User: The site I'm looking at has an arginine midway along a helix, right beside a glutamate. It belongs to a helicase from Frankiaceae, and the binder is an antibody Fv.

The target sequence is: MNNEPQIAAADRARRRERLEHSVQQLSDAQVQADEDEFRLGLAALREFSHNHGHTRVPDGQLDPSGFPLATWVAGQRVAHLEDRLPPARRSALERIPGWQWEPATQR

The starting Fv is: VH: QVQLVQSGAEVKKPGASVKVSCKASGYTFTFYTIHWVRQAPGQGLEWMGEIFPYGGGANYNEKFKSRVTMTRDTSTSTVYMELSSLRSEDTAVYYCARDTDEFVLPLWGQGTTVTVSS VL: DIQMTQSPSSLSASVGDRVTITCRASQGVKNFLAWYQQKPGKAPKLLIYSASSLQTGVPSRFSGSGSGTDFTFTISSLQPEDIATYYCQQYSGYPWTFGQGTKLEIK

This is the structural model for those sequences.
């Protein structure tokens, strides 16, 4: 009549399952946050391109909403240079009017 | 459910204005551009312009630029298209549509019929 | 403005036929070309983007090809539900422009 070891094992299995589910949800949230940042950067860059006729975002300036567009753009260019930029993101950036991977940055 | 829902049909007299709404739901409103496309009865599709919900700017087809205003309200996830000085040739179905990273229009509203008659 | 000219303006075909519609741009649009299907009283439906990429959920009997100024849309085996008007659209330059449409009927 002593089921203590089996009850304790079932409790540990439930705790492990909840923890694994929580870790998976955090990983999913990080993937979504990365996609959301790309979408936000792309939206900001599209409007910048429309307003200025180019994509040479001034260093250190934030756009009106506080998004660090210059830093984000530089990050996309570095990712491309290092072959880390997914093809879909490369294509999305290349469609923006005035986009250049190497914008004549003669330093 | 990702969708765009437009305001109902309008009947207007020449010289009036019309303001059509397009409410977005099921996605983050500021991530994508909303376009307006119209179609006169029995005719093809005509691009009127786009609004950038991120900053609220708009890019208009020059044909309409003097008569069209596009605005957005981020608190209600809604865009508006106002066409002034209406003429009989403005009789059409007016669509809002959302673009993608590929700059194409996979998501369309149901359309708003605007009839301009004396 | 970039003018988009579709051929033919209308056609009739039988179920099972291969249907081809062409679209010509007045100047180069690279691969920034989409195809839409529109049924009476309905909004247009995106079928093809980037000249040849099939939109998610679109049957594989639909395809597109071409680049620059000359584009082709094909239905490999016409189905009864394909009765519609088909539009090409360029998104390479502003204003975005559509072809005049091709009305497809079934005999």
């Amino acid at each position: 009549m002593n089921n203590e070891p089996q009850i304790a094992a079932a409790d540990r299995a439930r705790r492990r399952e909840r923890l694994e589910h929580s870790v998976q949800q955090l990983s999913d949230a990080q993937v979504q946050a990365d996609e959301d940042e790309f979408r936000l950067g792309l939206a900001a860059l599209r409007e910048f391109s429309h307003n200025h006729g180019h994509t040479r975002v001034p260093d250190g300036q934030l756009d009106p909403s506080g998004f660090p567009l210059a830093t984000w753009v530089a990050g996309q260019r570095v990712a491309h240079l290092e072959d880390r930029l997914p093809p879909a993101r490369r294509s999305a950036l290349e469609r923006i009017p005035g986009w250049q991977w190497e914008p004549a940055t003669q330093r | 459910q990702v969708q765009l829902v437009q305001s109902g049909a309008e009947v207007k007299k020449p010289g009036a204005s019309v303001k059509v709404s397009c409410k977005a739901s099921g996605y983050t409103f500021t991530f994508y551009t909303i376009h307006w496309v119209r179609q006169a009865p029995g005719q093809g599709l005509e691009w009127m312009g786009e609004i950038f919900p991120y900053g609220g700017g708009a890019n208009y087809n020059e044909k309409f630029k003097s008569r069209v205003t596009m605005t957005r309200d981020t608190s209600t996830s809604t865009v508006y298209m106002e066409l002034s000085s209406l003429r009989s040739e403005d009789t059409a179905v007016y669509y809002c549509a959302r673009d993608t990273d590929e700059f194409v229009l996979p998501l369309w509203g149901q359309g708003t019929t605007v009839t301009v008659s004396s | 403005d970039i003018q988009m000219t579709q051929s033919p303006s209308s056609l009739s075909a039988s179920v099972g036929d291969r249907v081809t519609i062409t679209c010509r741009a007045s100047q180069g649009v690279k691969n920034f070309l989409a195809w839409y299907q529109q049924k009476p009283g309905k909004a247009p439906k995106l079928l093809i983007y980037s000249a040849s990429s099939l939109q998610t959920g679109v049957p594989s009997r639909f395809s597109g090809s071409g680049s620059g100024t000359d584009f082709t849309f094909t239905i490999s085996s016409l189905q009864p539900e394909d009765i519609a008007t088909y539009y090409c659209q360029q998104y390479s330059g502003y204003p975005w422009t559509f072809g005049q449409g091709t009305k497809l009927e079934i005999k």

How does the Fv sit on it?

Advisor: That arginine is target R46, and it forms salt bridges with VH E50 and VH D99. The VH loops lie along its helix, from target D36 to H50, while VL reaches target R95 on another helix. Numbering is sequential along each chain, with no antibody scheme applied. All structures and binding effects here come from a prediction model, not from laboratory tests.

User: What does the replacement VH G57S do?

Advisor: It is expected to enhance affinity, and it becomes the incumbent, the design that the next step builds on and is compared with. The glycine, in CDR-H2, holds target E47 through its backbone alone. Serine keeps that hydrogen bond, rests against E47 and adds side-chain bonds to target E47 and N51. The backbone of VH G56 now bonds to E47 too. A small hydroxyl seems to suit this polar patch, adding bonds without crowding the loop.

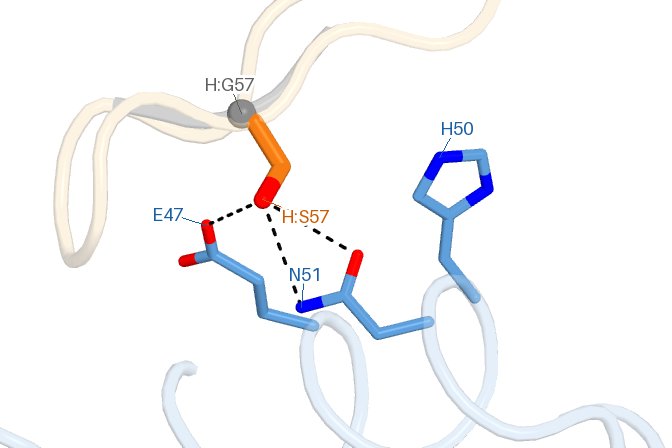
VH G57S beside target E47, H50 and N51, with the old side chain in gray, the new one in orange and target residues in blue. In every panel, a dashed line is a polar contact in that particular model; the discussion ignores those that don't recur across predictions.

User: What about VH F31H+S57R+F103W?

Advisor: Predicted binding is far weaker, so the incumbent stays. In it, VH F31 lies against target D36, R39 and L40, VH S57 bonds to E47 and N51, and VH F103 touches R46 and R95. The variant cannot be placed reliably on the target, leaving no new contacts to interpret. With three replacements at once, none can be singled out.

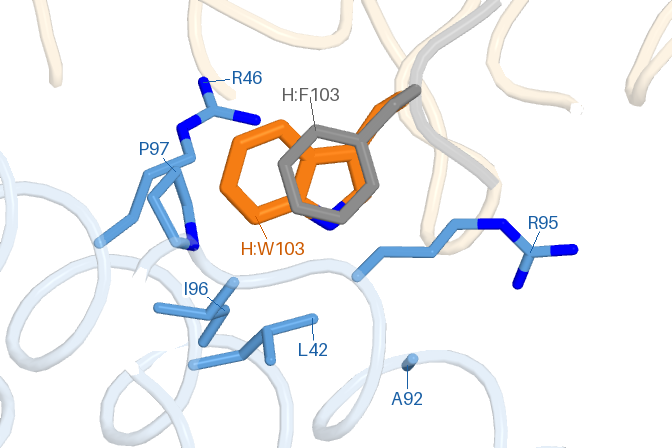
VH F103W with target L42, R46, A92, R95, I96 and P97.

User: And VH G55N on its own?

Advisor: This is expected to reduce affinity sharply, and it is dropped. The backbone of VH G55 hydrogen-bonds to target E47, whereas with asparagine no dependable binding mode emerges. Glycine fits tight spaces and allows backbone angles that other residues find costly, so CDR-H2 may need it here to wrap around the glutamate.

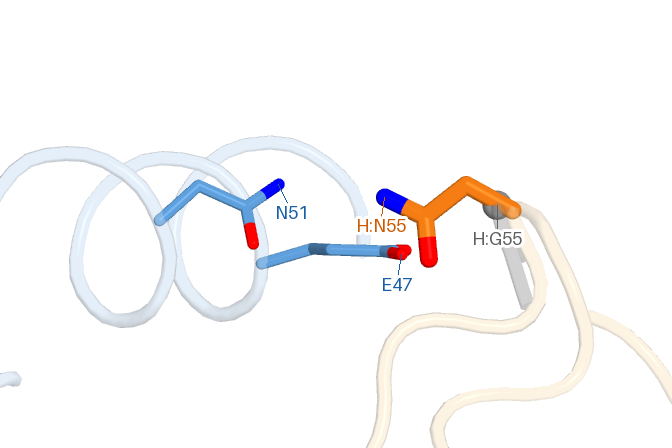
VH G55N, laid onto the earlier design's pose, near target E47 and N51.

User: How does VH F103K fare?

Advisor: Predicted binding is about the same, and the phenylalanine stays. Its ring, in CDR-H3, lies against target R46 and R95, while lysine only grazes R46. VH T33 loses its hydrogen bond to R46 and VH D101 leaves target L42, but the backbone of VH T100 gains a bond to R46. These changes may offset one another, and the ring does not appear essential.

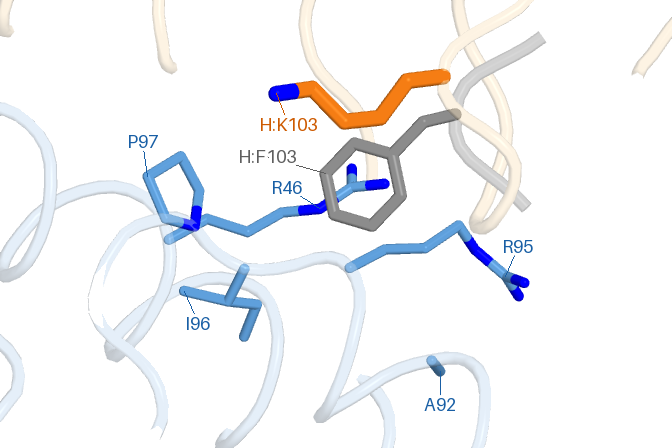
VH F103K among target R46, A92, R95, I96 and P97.

User: What happens with VH Y32E, opposite target R39?

Advisor: A large drop in affinity is predicted, so it is not kept. The CDR-H1 tyrosine leans on R39 and hydrogen-bonds to it, and glutamate trades both for a salt bridge. VH D101 gains a backbone bond to target R95 but loses L42. These contacts do not readily explain so large a loss. Possibly another acid is costly in a region that already holds VH D99, VH D101 and target D36.

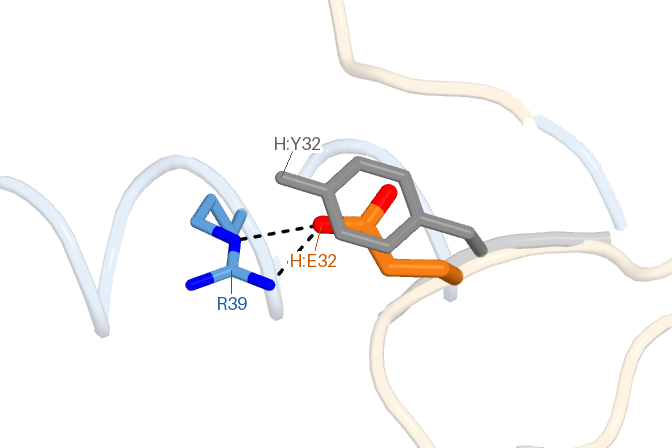
VH Y32E facing target R39.

User: Take VH F31L+F52K+N59V next.

Advisor: Predicted binding is much weaker, and the incumbent holds. VH L31 keeps target D36 and L40 but loses R39. VH F52 lies across target R46, E47 and H50, whereas lysine touches A43 and forms salt bridges with E47 and D63. VH V59 keeps the contact with H50 and adds E47.

The whole Fv shifts. VL Y94 reaches target R46 and H50, and VH F103 reaches L42, but VH Y54 loses A44 and its bond to D63, and VH G55 lets go of E47. The new salt bridges apparently cannot repay the disturbed CDR-H2 fit, though no single replacement can be blamed.

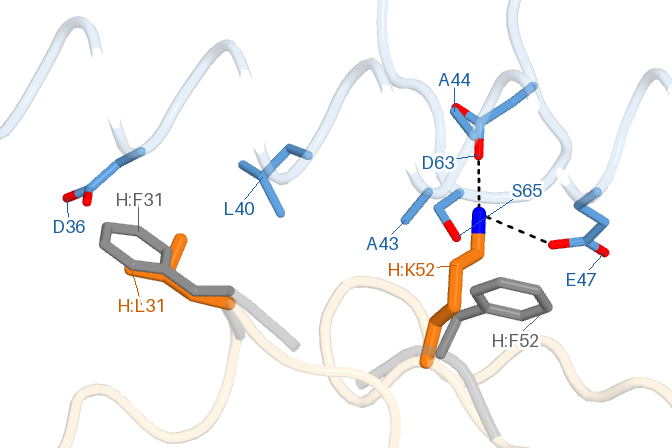
VH F52K and F31L, with the old binder laid onto the new pose, near target D36, L40, A43, A44, E47, D63 and S65.

User: And VH Y32A+Y54N+G55T?

Advisor: The combination is expected to reduce affinity greatly and is set aside. It removes the VH Y32 ring from target R39, along with the VH Y54 ring that covers L40, A43 and A44 and bonds to D63. It also replaces VH G55, next to E47. No trustworthy arrangement of the complex results. Losing that glycine could be enough, given VH G55N, but this step cannot separate the causes.

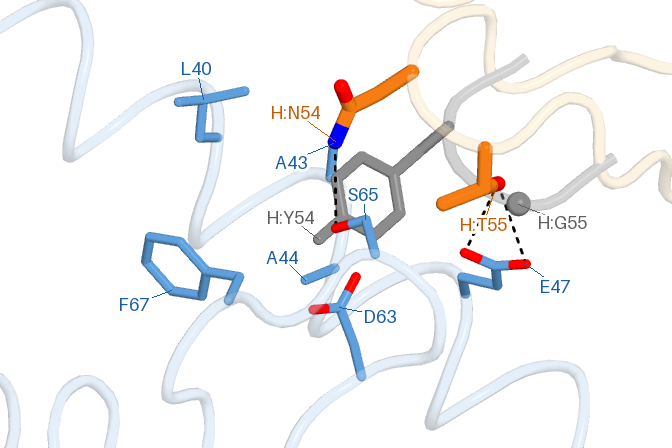
VH Y54N and G55T with target L40, A43, A44, E47, D63, S65 and F67.

User: What does VH T33N give?

Advisor: Predicted binding is stronger, making this the new incumbent, with VH S57 carried along. The CDR-H1 threonine hydrogen-bonds to target R46, while asparagine simply rests against it. A salt bridge between VH E102 and target R95 also disappears. The contacts do not account for the gain, although the amide may fit better beside an arginine that already has acidic partners.

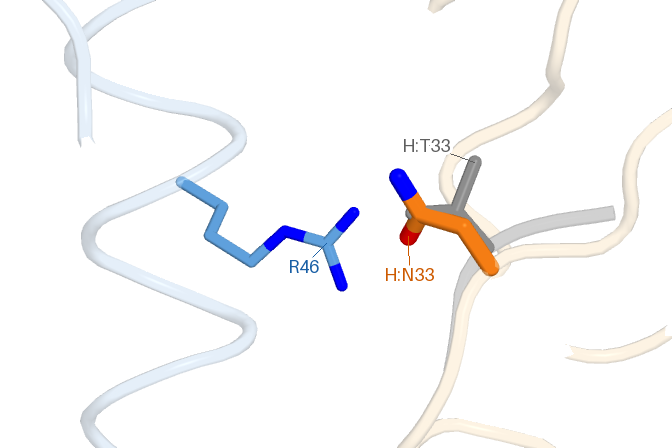
VH T33N next to target R46.

User: How about VH F52Q+S57Y+D101Y?

Advisor: Affinity is predicted to fall steeply, so none of these is carried forward. VH Q52 bonds to target E47 and the A43 backbone but gives up the ring's contact with R46 and H50. VH Y57 lies against R46, E47 and H50, without the serine's hydrogen bonds. VH D101 only brushes target F38, R39, L42 and A92, whereas tyrosine settles against them, reaches A88 and bonds to E35.

Meanwhile VH G56 loses target E47, and VH A58 and N59 both lose H50. The broader contact in CDR-H3 seems not to compensate for a loosened CDR-H2.

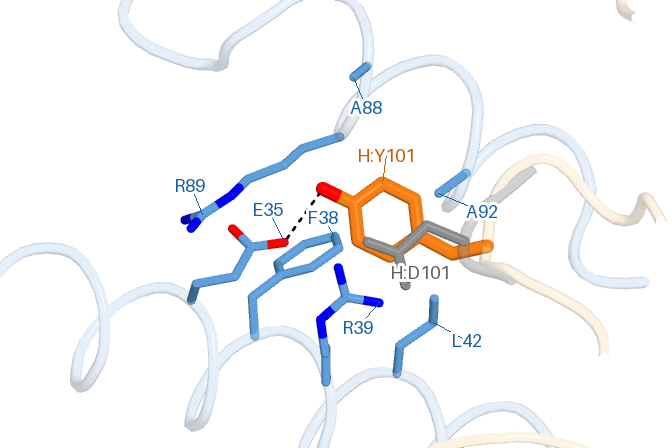
VH D101Y with target E35, F38, R39, L42, A88, R89 and A92.

User: What does serine do in VH G56S?

Advisor: Expected affinity is essentially unchanged, and the glycine remains. Its backbone bond to target E47 gives way to a faint touch from the serine. This position seems to accept a small side chain, and that particular bond looks dispensable.

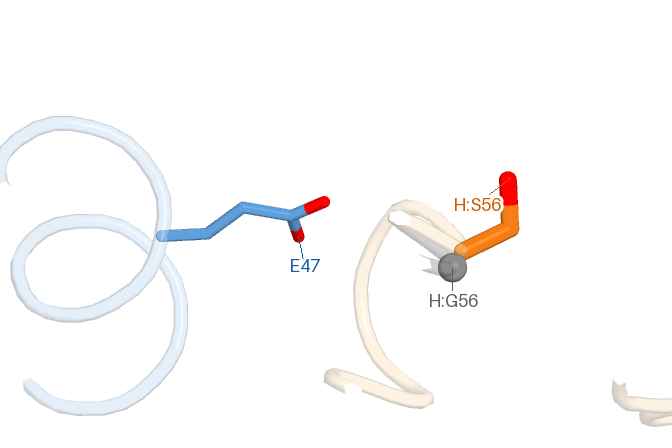
VH G56S beside target E47.

User: And VH Y54W?

Advisor: Predicted binding holds level, so the tyrosine stays. Tyrosine covers target L40, A43 and A44 and hydrogen-bonds to D63 and S65 in the neighboring loop. Tryptophan keeps L40, A44 and the D63 bond and reaches F67, but it loses A43 and touches S65 without bonding. Either ring offers a broad face and a hydrogen-bond donor, which plausibly suits a nonpolar patch with an acidic rim.

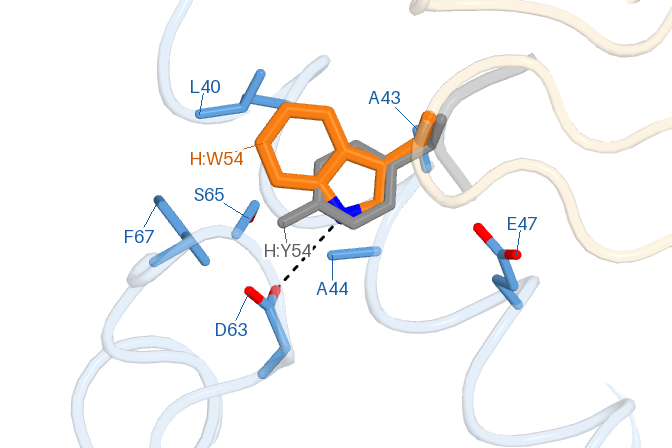
VH Y54W with target L40, A43, A44, E47, D63, S65 and F67.

User: What is the result for VH Y32N?

Advisor: No appreciable change in affinity is expected, and the incumbent is retained. The tyrosine's hydrogen bond to target R39 goes, and asparagine makes no lasting contact with the target. That suggests the loss with VH Y32E owes more to introducing the acid than to removing the ring, although the two steps start from different incumbents.

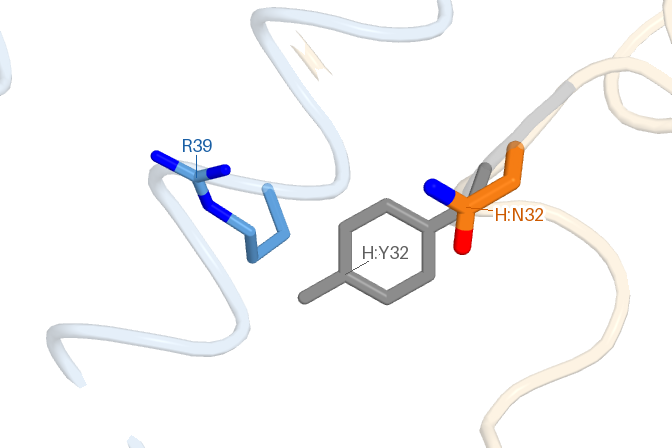
VH Y32N near target R39.

User: What about VH T30I+D101P together with VL Y91Q?

Advisor: This set is expected to enhance affinity and becomes the incumbent, joining VH N33 and S57. VH T30 skims target A43, and isoleucine skims L40 as well. VH P101 sits against target L42, replacing the aspartate's faint contacts with F38, R39, L42 and A92. VL Y91 lies against target R95 and bonds to it through the backbone, whereas glutamine hardly reaches it. The backbone of VH E102 gains a bond to R95 instead.

Proline may suit the largely nonpolar surface around L42 better than an acid, and it may stiffen CDR-H3. The credit still belongs to the three together.

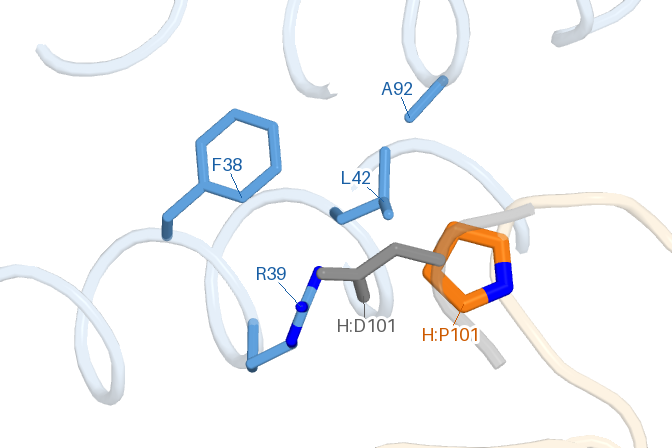
VH D101P with target F38, R39, L42 and A92.

User: How does VH F31Y+F52D+S57N turn out?

Advisor: Predicted binding is far weaker, leaving the incumbent in place. VH Y31 keeps target D36 and R39, loses L40 and gains a backbone bond to R46. VH D52 replaces the ring's contacts with a salt bridge to R46, but it sits close to the like-charged E47. VH N57 bonds to E47 and touches H50, without the serine's bond to N51.

VH N33 gains a bond to target R46, yet VH E50 loses its salt bridge there, and VH G55 and G56 both release E47. Repulsion from E47 is a plausible contributor, though it is not isolated.

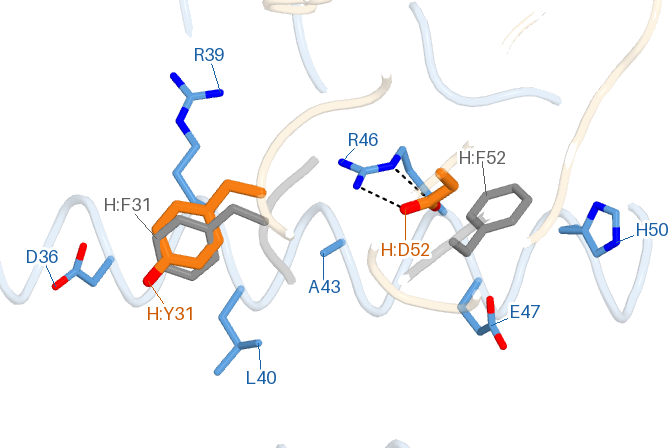
VH F31Y and F52D with target D36, R39, L40, A43, R46, E47 and H50.

User: And VL S50R?

Advisor: It leaves predicted binding about where it is and is not adopted. The CDR-L2 serine has only a glancing contact with target R95, and arginine finds no stable partner. The backbone bond to R95 passes from VH E102 to VL Q91. This position appears too peripheral for the new charge to matter much.

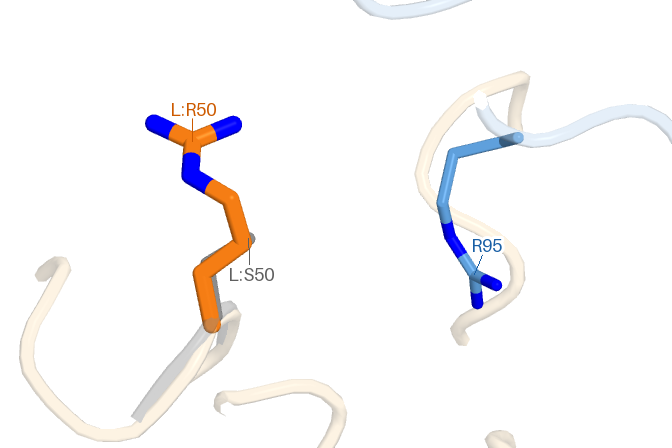
VL S50R near target R95.

User: Which design comes out best overall?

Advisor: The one carrying VH T30I+T33N+G57S+D101P and VL Y91Q. Its predicted binding is far stronger than that of the starting Fv, and its interface is modelled with confidence.

Its sequences are: VH: QVQLVQSGAEVKKPGASVKVSCKASGYTFIFYNIHWVRQAPGQGLEWMGEIFPYGGSANYNEKFKSRVTMTRDTSTSTVYMELSSLRSEDTAVYYCARDTPEFVLPLWGQGTTVTVSS VL: DIQMTQSPSSLSASVGDRVTITCRASQGVKNFLAWYQQKPGKAPKLLIYSASSLQTGVPSRFSGSGSGTDFTFTISSLQPEDIATYYCQQQSGYPWTFGQGTKLEIK

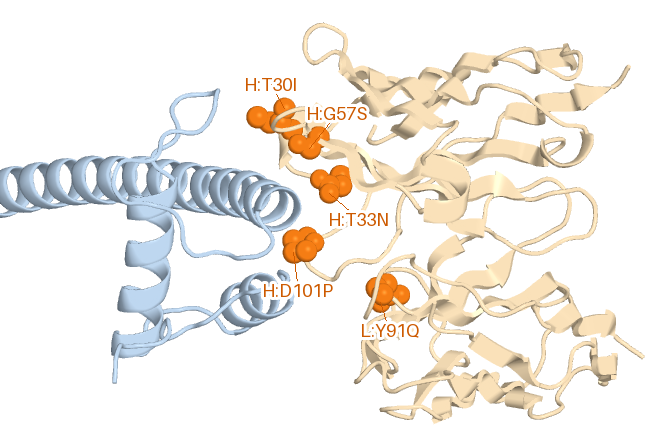
The whole final complex, with the target in pale blue, the binder in pale orange and the side chains that differ from the start as orange spheres.

User: So what does this target want from a binder?

Advisor: The predictions favor a close fit around target R46, E47 and H50. R46 is met by acids at VH 50 and 99 and by asparagine at VH 33. E47 is held by the CDR-H2 backbone, with glycine at VH 55 and a serine at VH 57 that also reaches target N51. Phenylalanines at VH 31 and 52 cover the helix. Every variant replacing either has weaker predicted binding, though always alongside other replacements.

At VH 54, tyrosine or tryptophan suits the patch between target L40 and D63. Proline at VH 101, against target L42, is favored as part of a set with VH I30 and VL Q91. The edge near target R95 looks more forgiving, as does VH 56.

The predictions argue against replacing VH G55, putting an acid at VH 32, and chasing salt bridges or bulk at the expense of the CDR-H2 hold on target E47 and H50.